Mutating a nanobody against a phage VRR-NUC domain protein

The target is a VRR-NUC domain containing protein from an uncultured Caudovirales phage, possibly a single domain of it: MLESSFATQIEHLLDLFGWRWCHYQPAIRQSGTWATPLKGSRGLPDYTATRDGRLVFAEIKGDNGRLSRDQKDWLDLLENTAAEVYVWYPYDLERVKETLR

The starting nanobody, numbered sequentially rather than by an antibody scheme, is: QVQLVESGGGSVQAGGSLRLSCAASGVTLSNYRVGWFRQAPGKQREFVAAISYYDDRIYYADSVKGRFTITRDNAKNTMYLQMDSLKPEDTAVYYCNARDYDTGEGQGKYWGQGTQVTVSS

All structures and outcomes here come from computational prediction, and no binding has been measured.

The mutant R33A+D102E falls far behind the starting design in the prediction. In the starting design, R33 of CDR1 forms a salt bridge with target D76, lies against E79 and hydrogen-bonds to N80, while D102 of CDR3 pairs with target K72. The mutant cannot be placed reliably on the target. Removing a positive charge from an acidic stretch of helix is the likelier cause, although the longer acid at 102 may contribute.

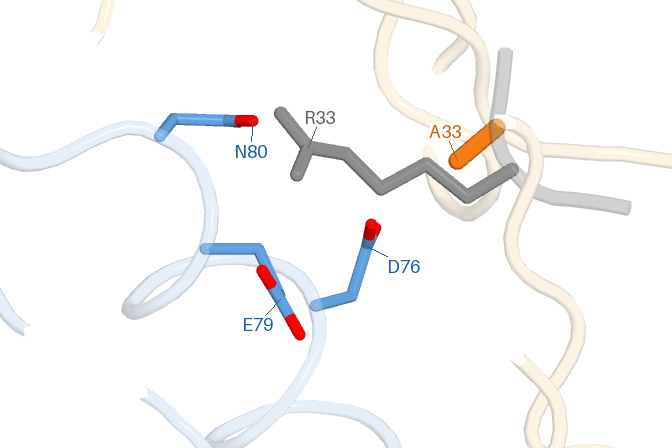
R33A near target D76, E79 and N80, with the old side chain gray, the new one orange and target residues blue. Here and below, any dashes link polar atoms that lie close in one sampled model; the text counts only contacts that most of the models share.

Q107G leaves predicted affinity about level. This CDR3 glutamine has no steady partner, and the glycine only grazes target V87, so little seems to be at stake. The starting design remains the reference, the best so far, on which each mutant is built.

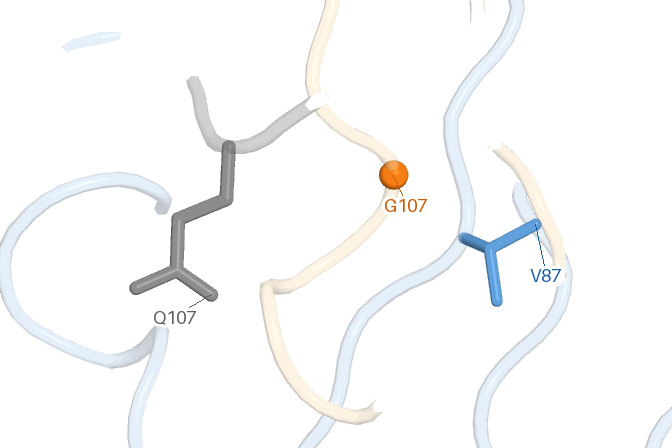
Q107G near target V87, with the old binder overlaid on the new pose.

Y101F+G106S, both in CDR3, comes out ahead in the prediction and becomes the reference. Without its hydroxyl, the ring at 101 keeps target L75 and E79 and exchanges D76 for the nonpolar V87. Glycine 106 only brushed target R95, whereas serine rests against Y91 and hydrogen-bonds to D92 through both backbone and side chain. A backbone bond to target Y91 also passes from binder G104 to T103. Either a better nonpolar fit or the new polar anchor could explain the gain.

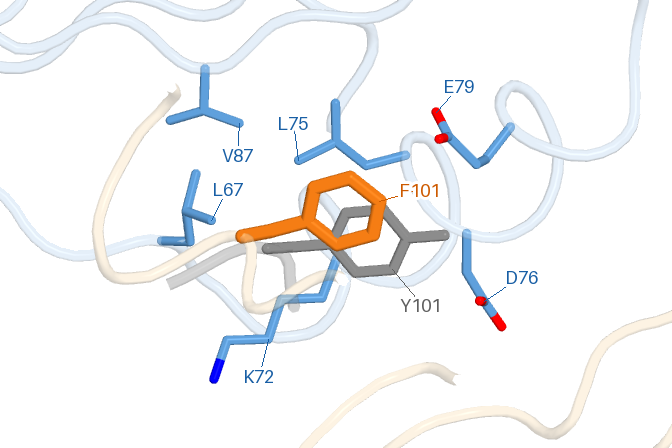
Y101F among target L67, K72, L75, D76, E79 and V87.

With E105D, predicted affinity holds steady and the reference stays. Both acids in this CDR3 position lie against target Y86 and pair backbone to backbone with the strand residue V87. Aspartate adds contact with target W88 and a further bond to V87, but the backbone bond to D92 goes, as does binder F101's contact with V87. Gains and losses appear to cancel.

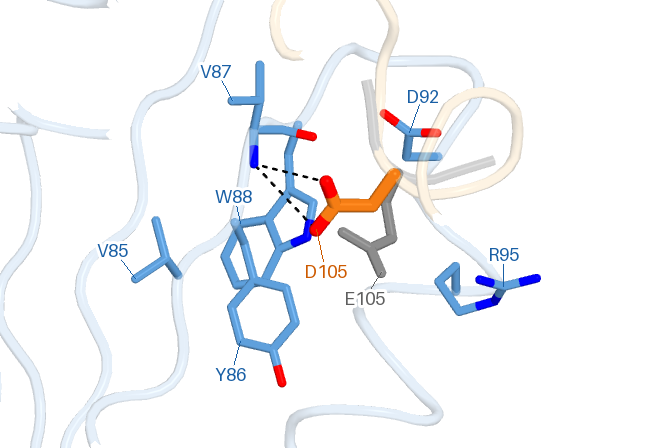
E105D beside target V85, Y86, V87, W88, D92 and R95.

T103L raises predicted affinity sharply and is carried forward. Threonine made a backbone hydrogen bond to target Y91, while leucine only skims V87, Y89 and Y91, hardly enough to explain the result. Elsewhere, binder G104 takes over the bond to Y91, F101 moves from target V87 to K72, and binder K109 bonds to the backbone of target V85. The benefit may lie in how the whole of CDR3 settles.

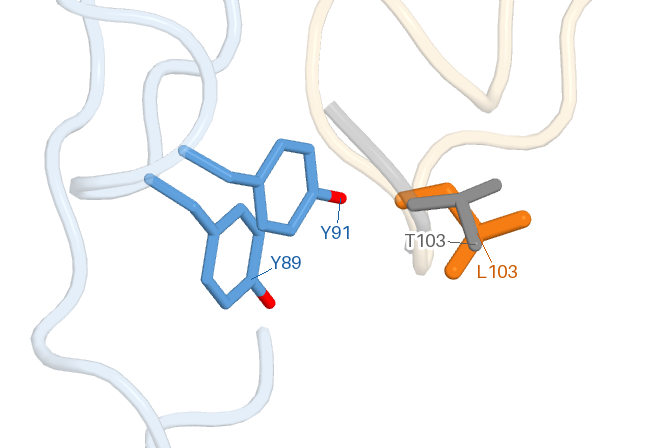
T103L beside target Y89 and Y91.

Y53F+G104P comes out far behind in the prediction. In CDR2, phenylalanine keeps the tyrosine's contact with target K72 and D76 but cannot make its hydrogen bonds to R69 and D73. Proline 104 rests on target Y91 without the glycine's backbone bond, and neighboring E105 loses its pairing with target V87. Proline has no amide hydrogen and restricts the backbone, so it may distort the loop, but the missing hydroxyl could matter too.

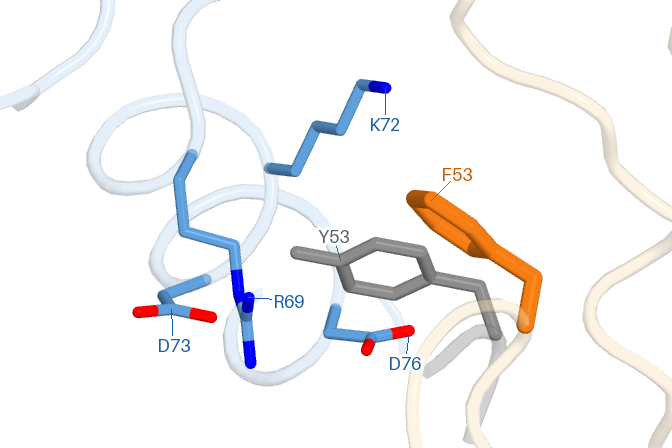
Y53F near target R69, K72, D73 and D76.

For E105D+K109N, predicted affinity rises, and this mutant becomes the reference. Aspartate 105 retains target Y86, V87 and D92, and turns a simple contact with R95 into a salt bridge and a backbone hydrogen bond. At 109 in CDR3, asparagine gives up the lysine's salt bridge to target E79 and its bond to V85, and only brushes R95. Binder F37, in the framework, replaces F101 against E79, and S106 meets R95. Since E105D alone was neutral in an earlier reference, the gain may depend on K109N or on the surrounding loop.

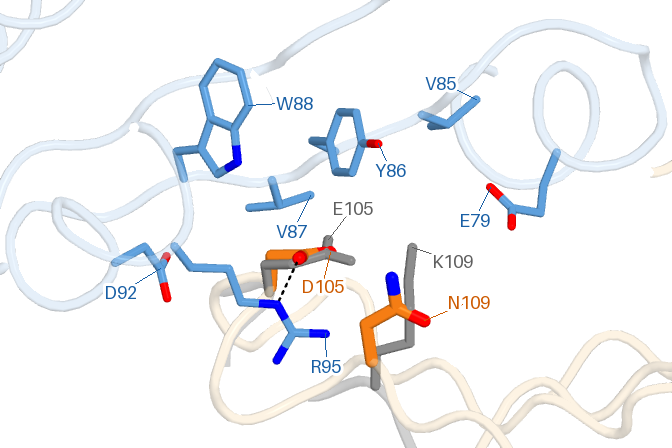
E105D+K109N with target E79, V85, Y86, V87, W88, D92 and R95.

Y54S+L103E makes no appreciable difference to the prediction and is not kept. Serine in CDR2 loses most of the tyrosine's contact with target R69, while glutamate replaces the leucine's light touches with a hydrogen bond to target Y91. Binder Y53 gains contacts with target D73 and D76. Unless opposing effects cancel, neither the ring at 54 nor a nonpolar side chain at 103 is essential.

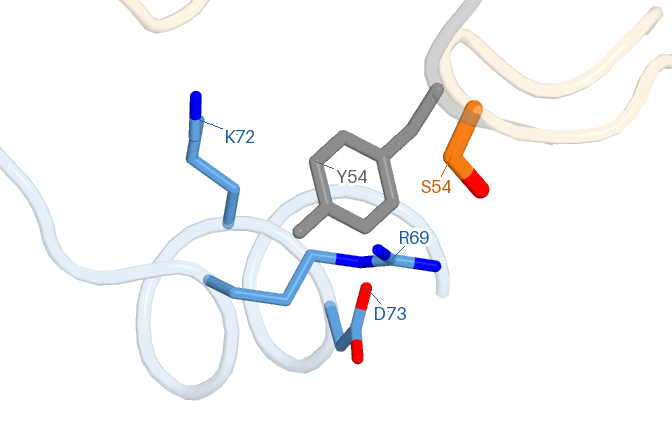
Y54S near target R69, K72 and D73.

Predicted affinity falls steeply with G104F+Q107Y. Tyrosine 107 lies against target Y91, as the glutamine now does in the reference, but phenylalanine 104 loses the backbone bond to Y91 and scarcely reaches Y89. Binder D105 also leaves target Y86, and F101 leaves D76. Both replacements of G104 accompany large losses, suggesting that the loop needs glycine's small size or flexibility, though neither is tested alone.

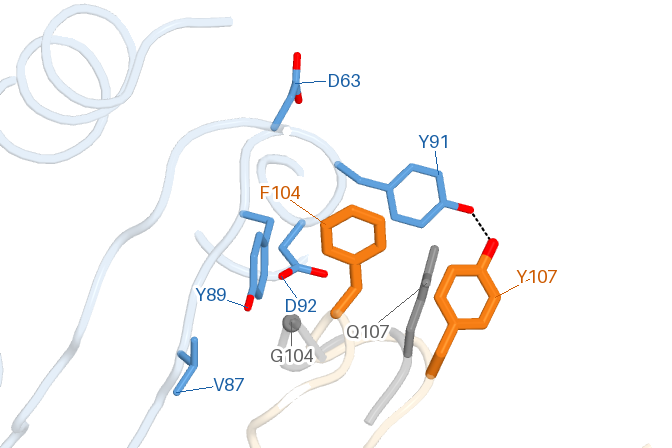
G104F+Q107Y with target D63, V87, Y89, Y91 and D92.

S52N+R99L ends far behind the reference, with no dependable complex predicted. S52 of CDR2 had hydrogen-bonded to target D76, and R99 of CDR3 had linked a helix and a strand through a salt bridge to target E79 and a bond to the V85 backbone. Leucine can supply neither of the arginine's interactions, and asparagine may be too large for the serine's place.

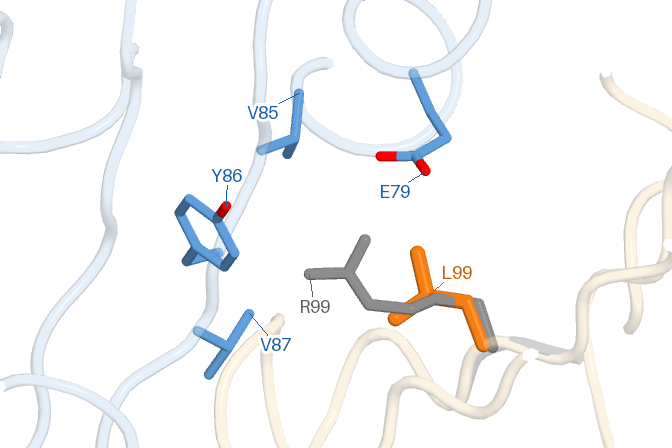
R99L near target E79, V85, Y86 and V87, with the mutant overlaid on the earlier design's pose.

Y54T+F101L lowers predicted affinity. Threonine trades target R69 for hydrogen bonds and close contact with D73 and D76. Leucine keeps target L75 and D76 but loses the ring's contact with K72. Binder D102 also sits less closely against K72, and F37 leaves target E79. The smaller side chain at 101 may cover this face of the helix less well.

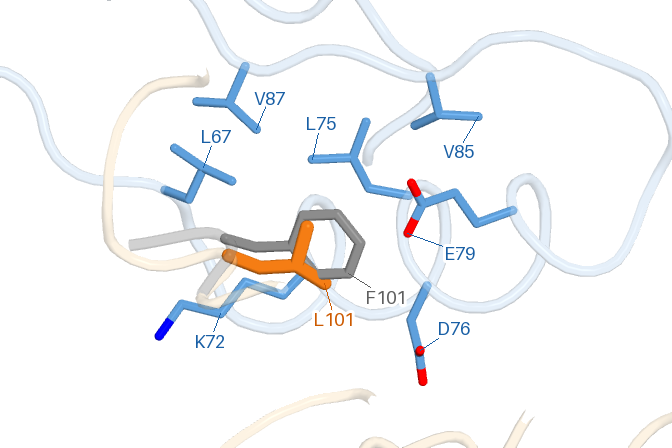
F101L among target L67, K72, L75, D76, E79, V85 and V87.

With F101K, the prediction drops far below the reference. The phenyl ring lay across target K72, L75 and D76, whereas the lysine mutant has no trustworthy placement. Although acids are nearby, a charge probably suits this spot poorly, as it would sit against nonpolar L75 and close to the like charge of K72.

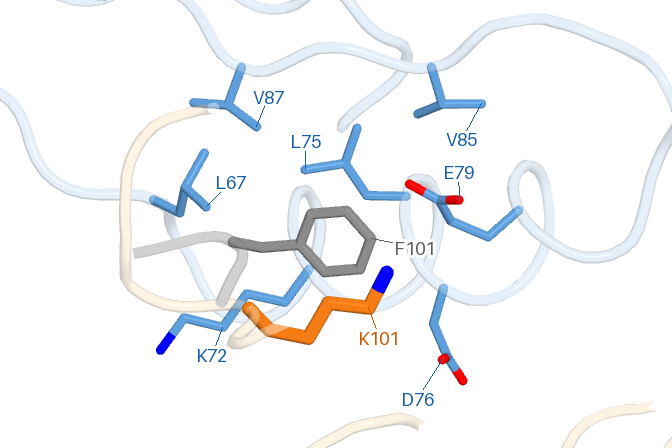
F101K among target L67, K72, L75, D76, E79, V85 and V87.

Y54T by itself leaves predicted affinity essentially unchanged and is not adopted. Contact with target R69 gives way to a hydrogen bond to D76, apparently an even exchange. This points to F101L as the probable source of the loss in Y54T+F101L.

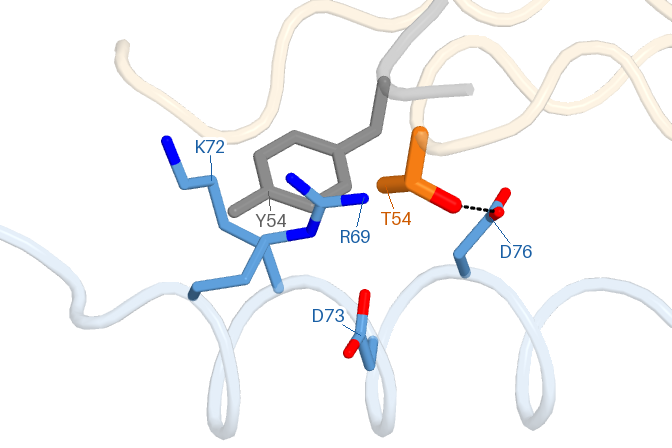
Y54T near target R69, K72, D73 and D76.

S52E+R99G brings a large fall in predicted affinity, and the model finds no convincing arrangement for the complex. Glutamate puts a negative charge where serine bonded to the acidic target D76, and glycine removes the arginine's links to target E79 and V85. Either could be damaging, and because binder positions 52 and 99 have changed only together, their effects cannot be separated.

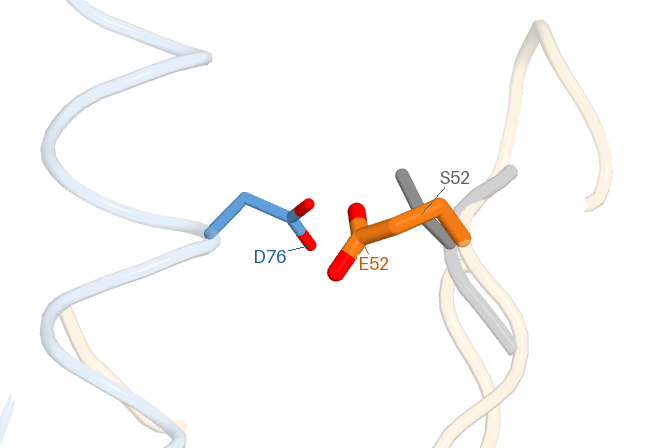
S52E near target D76, with the mutant overlaid on the earlier design's pose.

R33K comes out even in the prediction, so the reference keeps arginine. Lysine preserves the salt bridge to target D76 and the hydrogen bonds to its backbone and to N80, and it forms a salt bridge with E79 as well. Set beside R33A+D102E, this suggests that a long, positively charged side chain is what counts here.

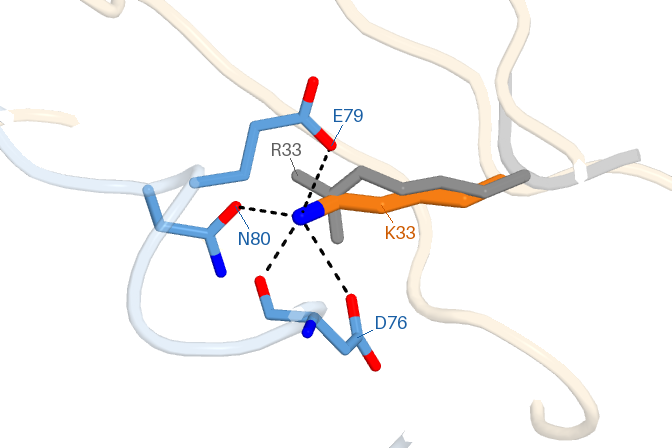
R33K beside target D76, E79 and N80.

The prediction puts S106G+Q107N far behind. Glycine keeps the backbone bond to target D92 but loses the serine's side-chain bond and its contact with R95. The shorter asparagine hardly reaches target Y91, and binder G104 loses its bond to that residue. Position 107 tolerated glycine in the starting design, which casts suspicion on S106G, but the glutamine has since gained a contact of its own.

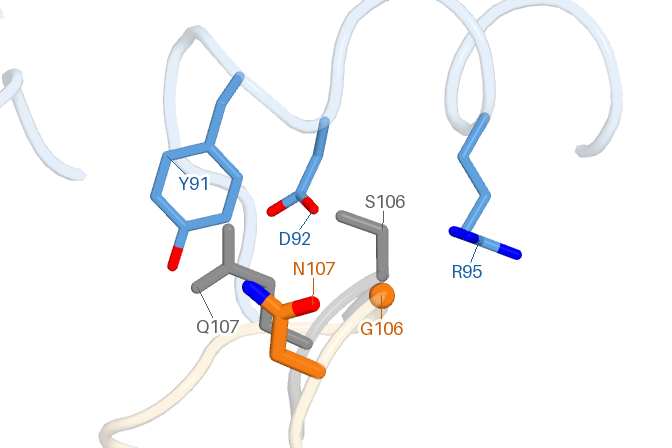
S106G+Q107N beside target Y91, D92 and R95.

Under D105V+S106G, predicted affinity falls heavily. Valine retains only the backbone bond to target D92, giving up Y86, the pairing with V87 and the salt bridge to R95. Glycine 106 is left with faint contact to D92 and R95. Together the mutations appear to loosen the loop's polar grip on this patch, though their shares are unknown.

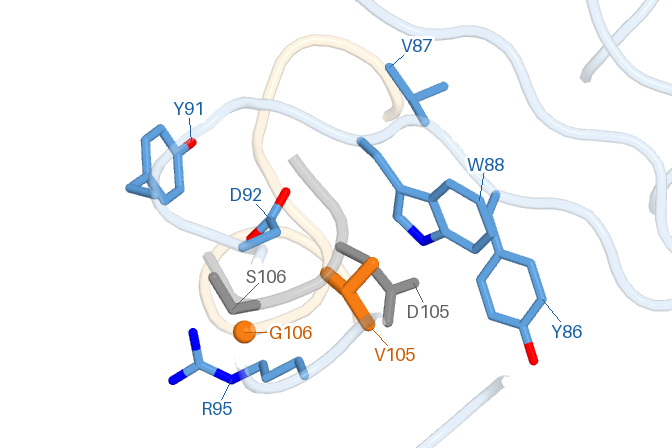
D105V+S106G with target Y86, V87, W88, Y91, D92 and R95.

The best design overall is Y101F+T103L+E105D+G106S+K109N, with all its mutations in CDR3. It has a confidently modelled interface and comes out far ahead of the start in the prediction: QVQLVESGGGSVQAGGSLRLSCAASGVTLSNYRVGWFRQAPGKQREFVAAISYYDDRIYYADSVKGRFTITRDNAKNTMYLQMDSLKPEDTAVYYCNARDFDLGDSQGNYWGQGTQVTVSS

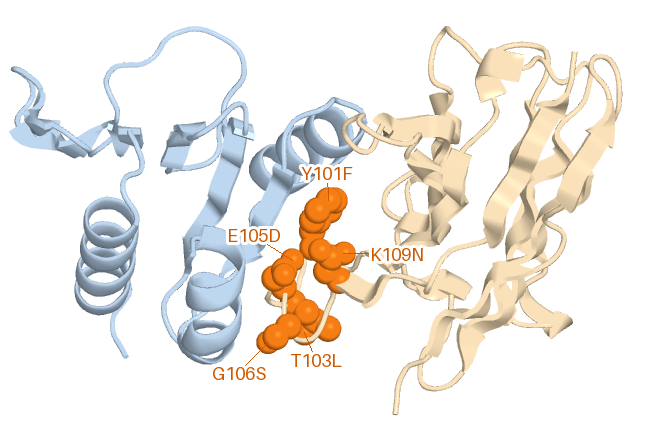
The final complex, with the target pale blue, the binder pale orange and side chains that differ from the start as orange spheres.

Along the target helix from K72 to N80, the predictions favor matched charges around an aromatic ring. The binder does best with arginine or lysine at 33 facing D76 and E79, phenylalanine at 101 over K72 and L75, and, on evidence from paired mutations, serine at 52 for D76, arginine at 99 for E79 and V85, and aspartate at 102 for K72. Binder F37, F47 and Y59 add contacts along this helix but are untested.

At the target's V87 strand and the neighboring Y91, D92 and R95, the predictions favor a loop with its backbone free to hydrogen-bond: glycine at 104, an acid at 105 and serine at 106, with glutamine at 107 resting on Y91. Leucine at 103 is preferred to threonine, though glutamate seems tolerated, and position 54 accepts small polar residues. The changes to avoid are lysine or probably leucine at 101 and, judging from double mutants, loss of the charge at 33, 99 or 105, loss of the hydroxyl at 52, 53 or 106, and proline or bulk at 104.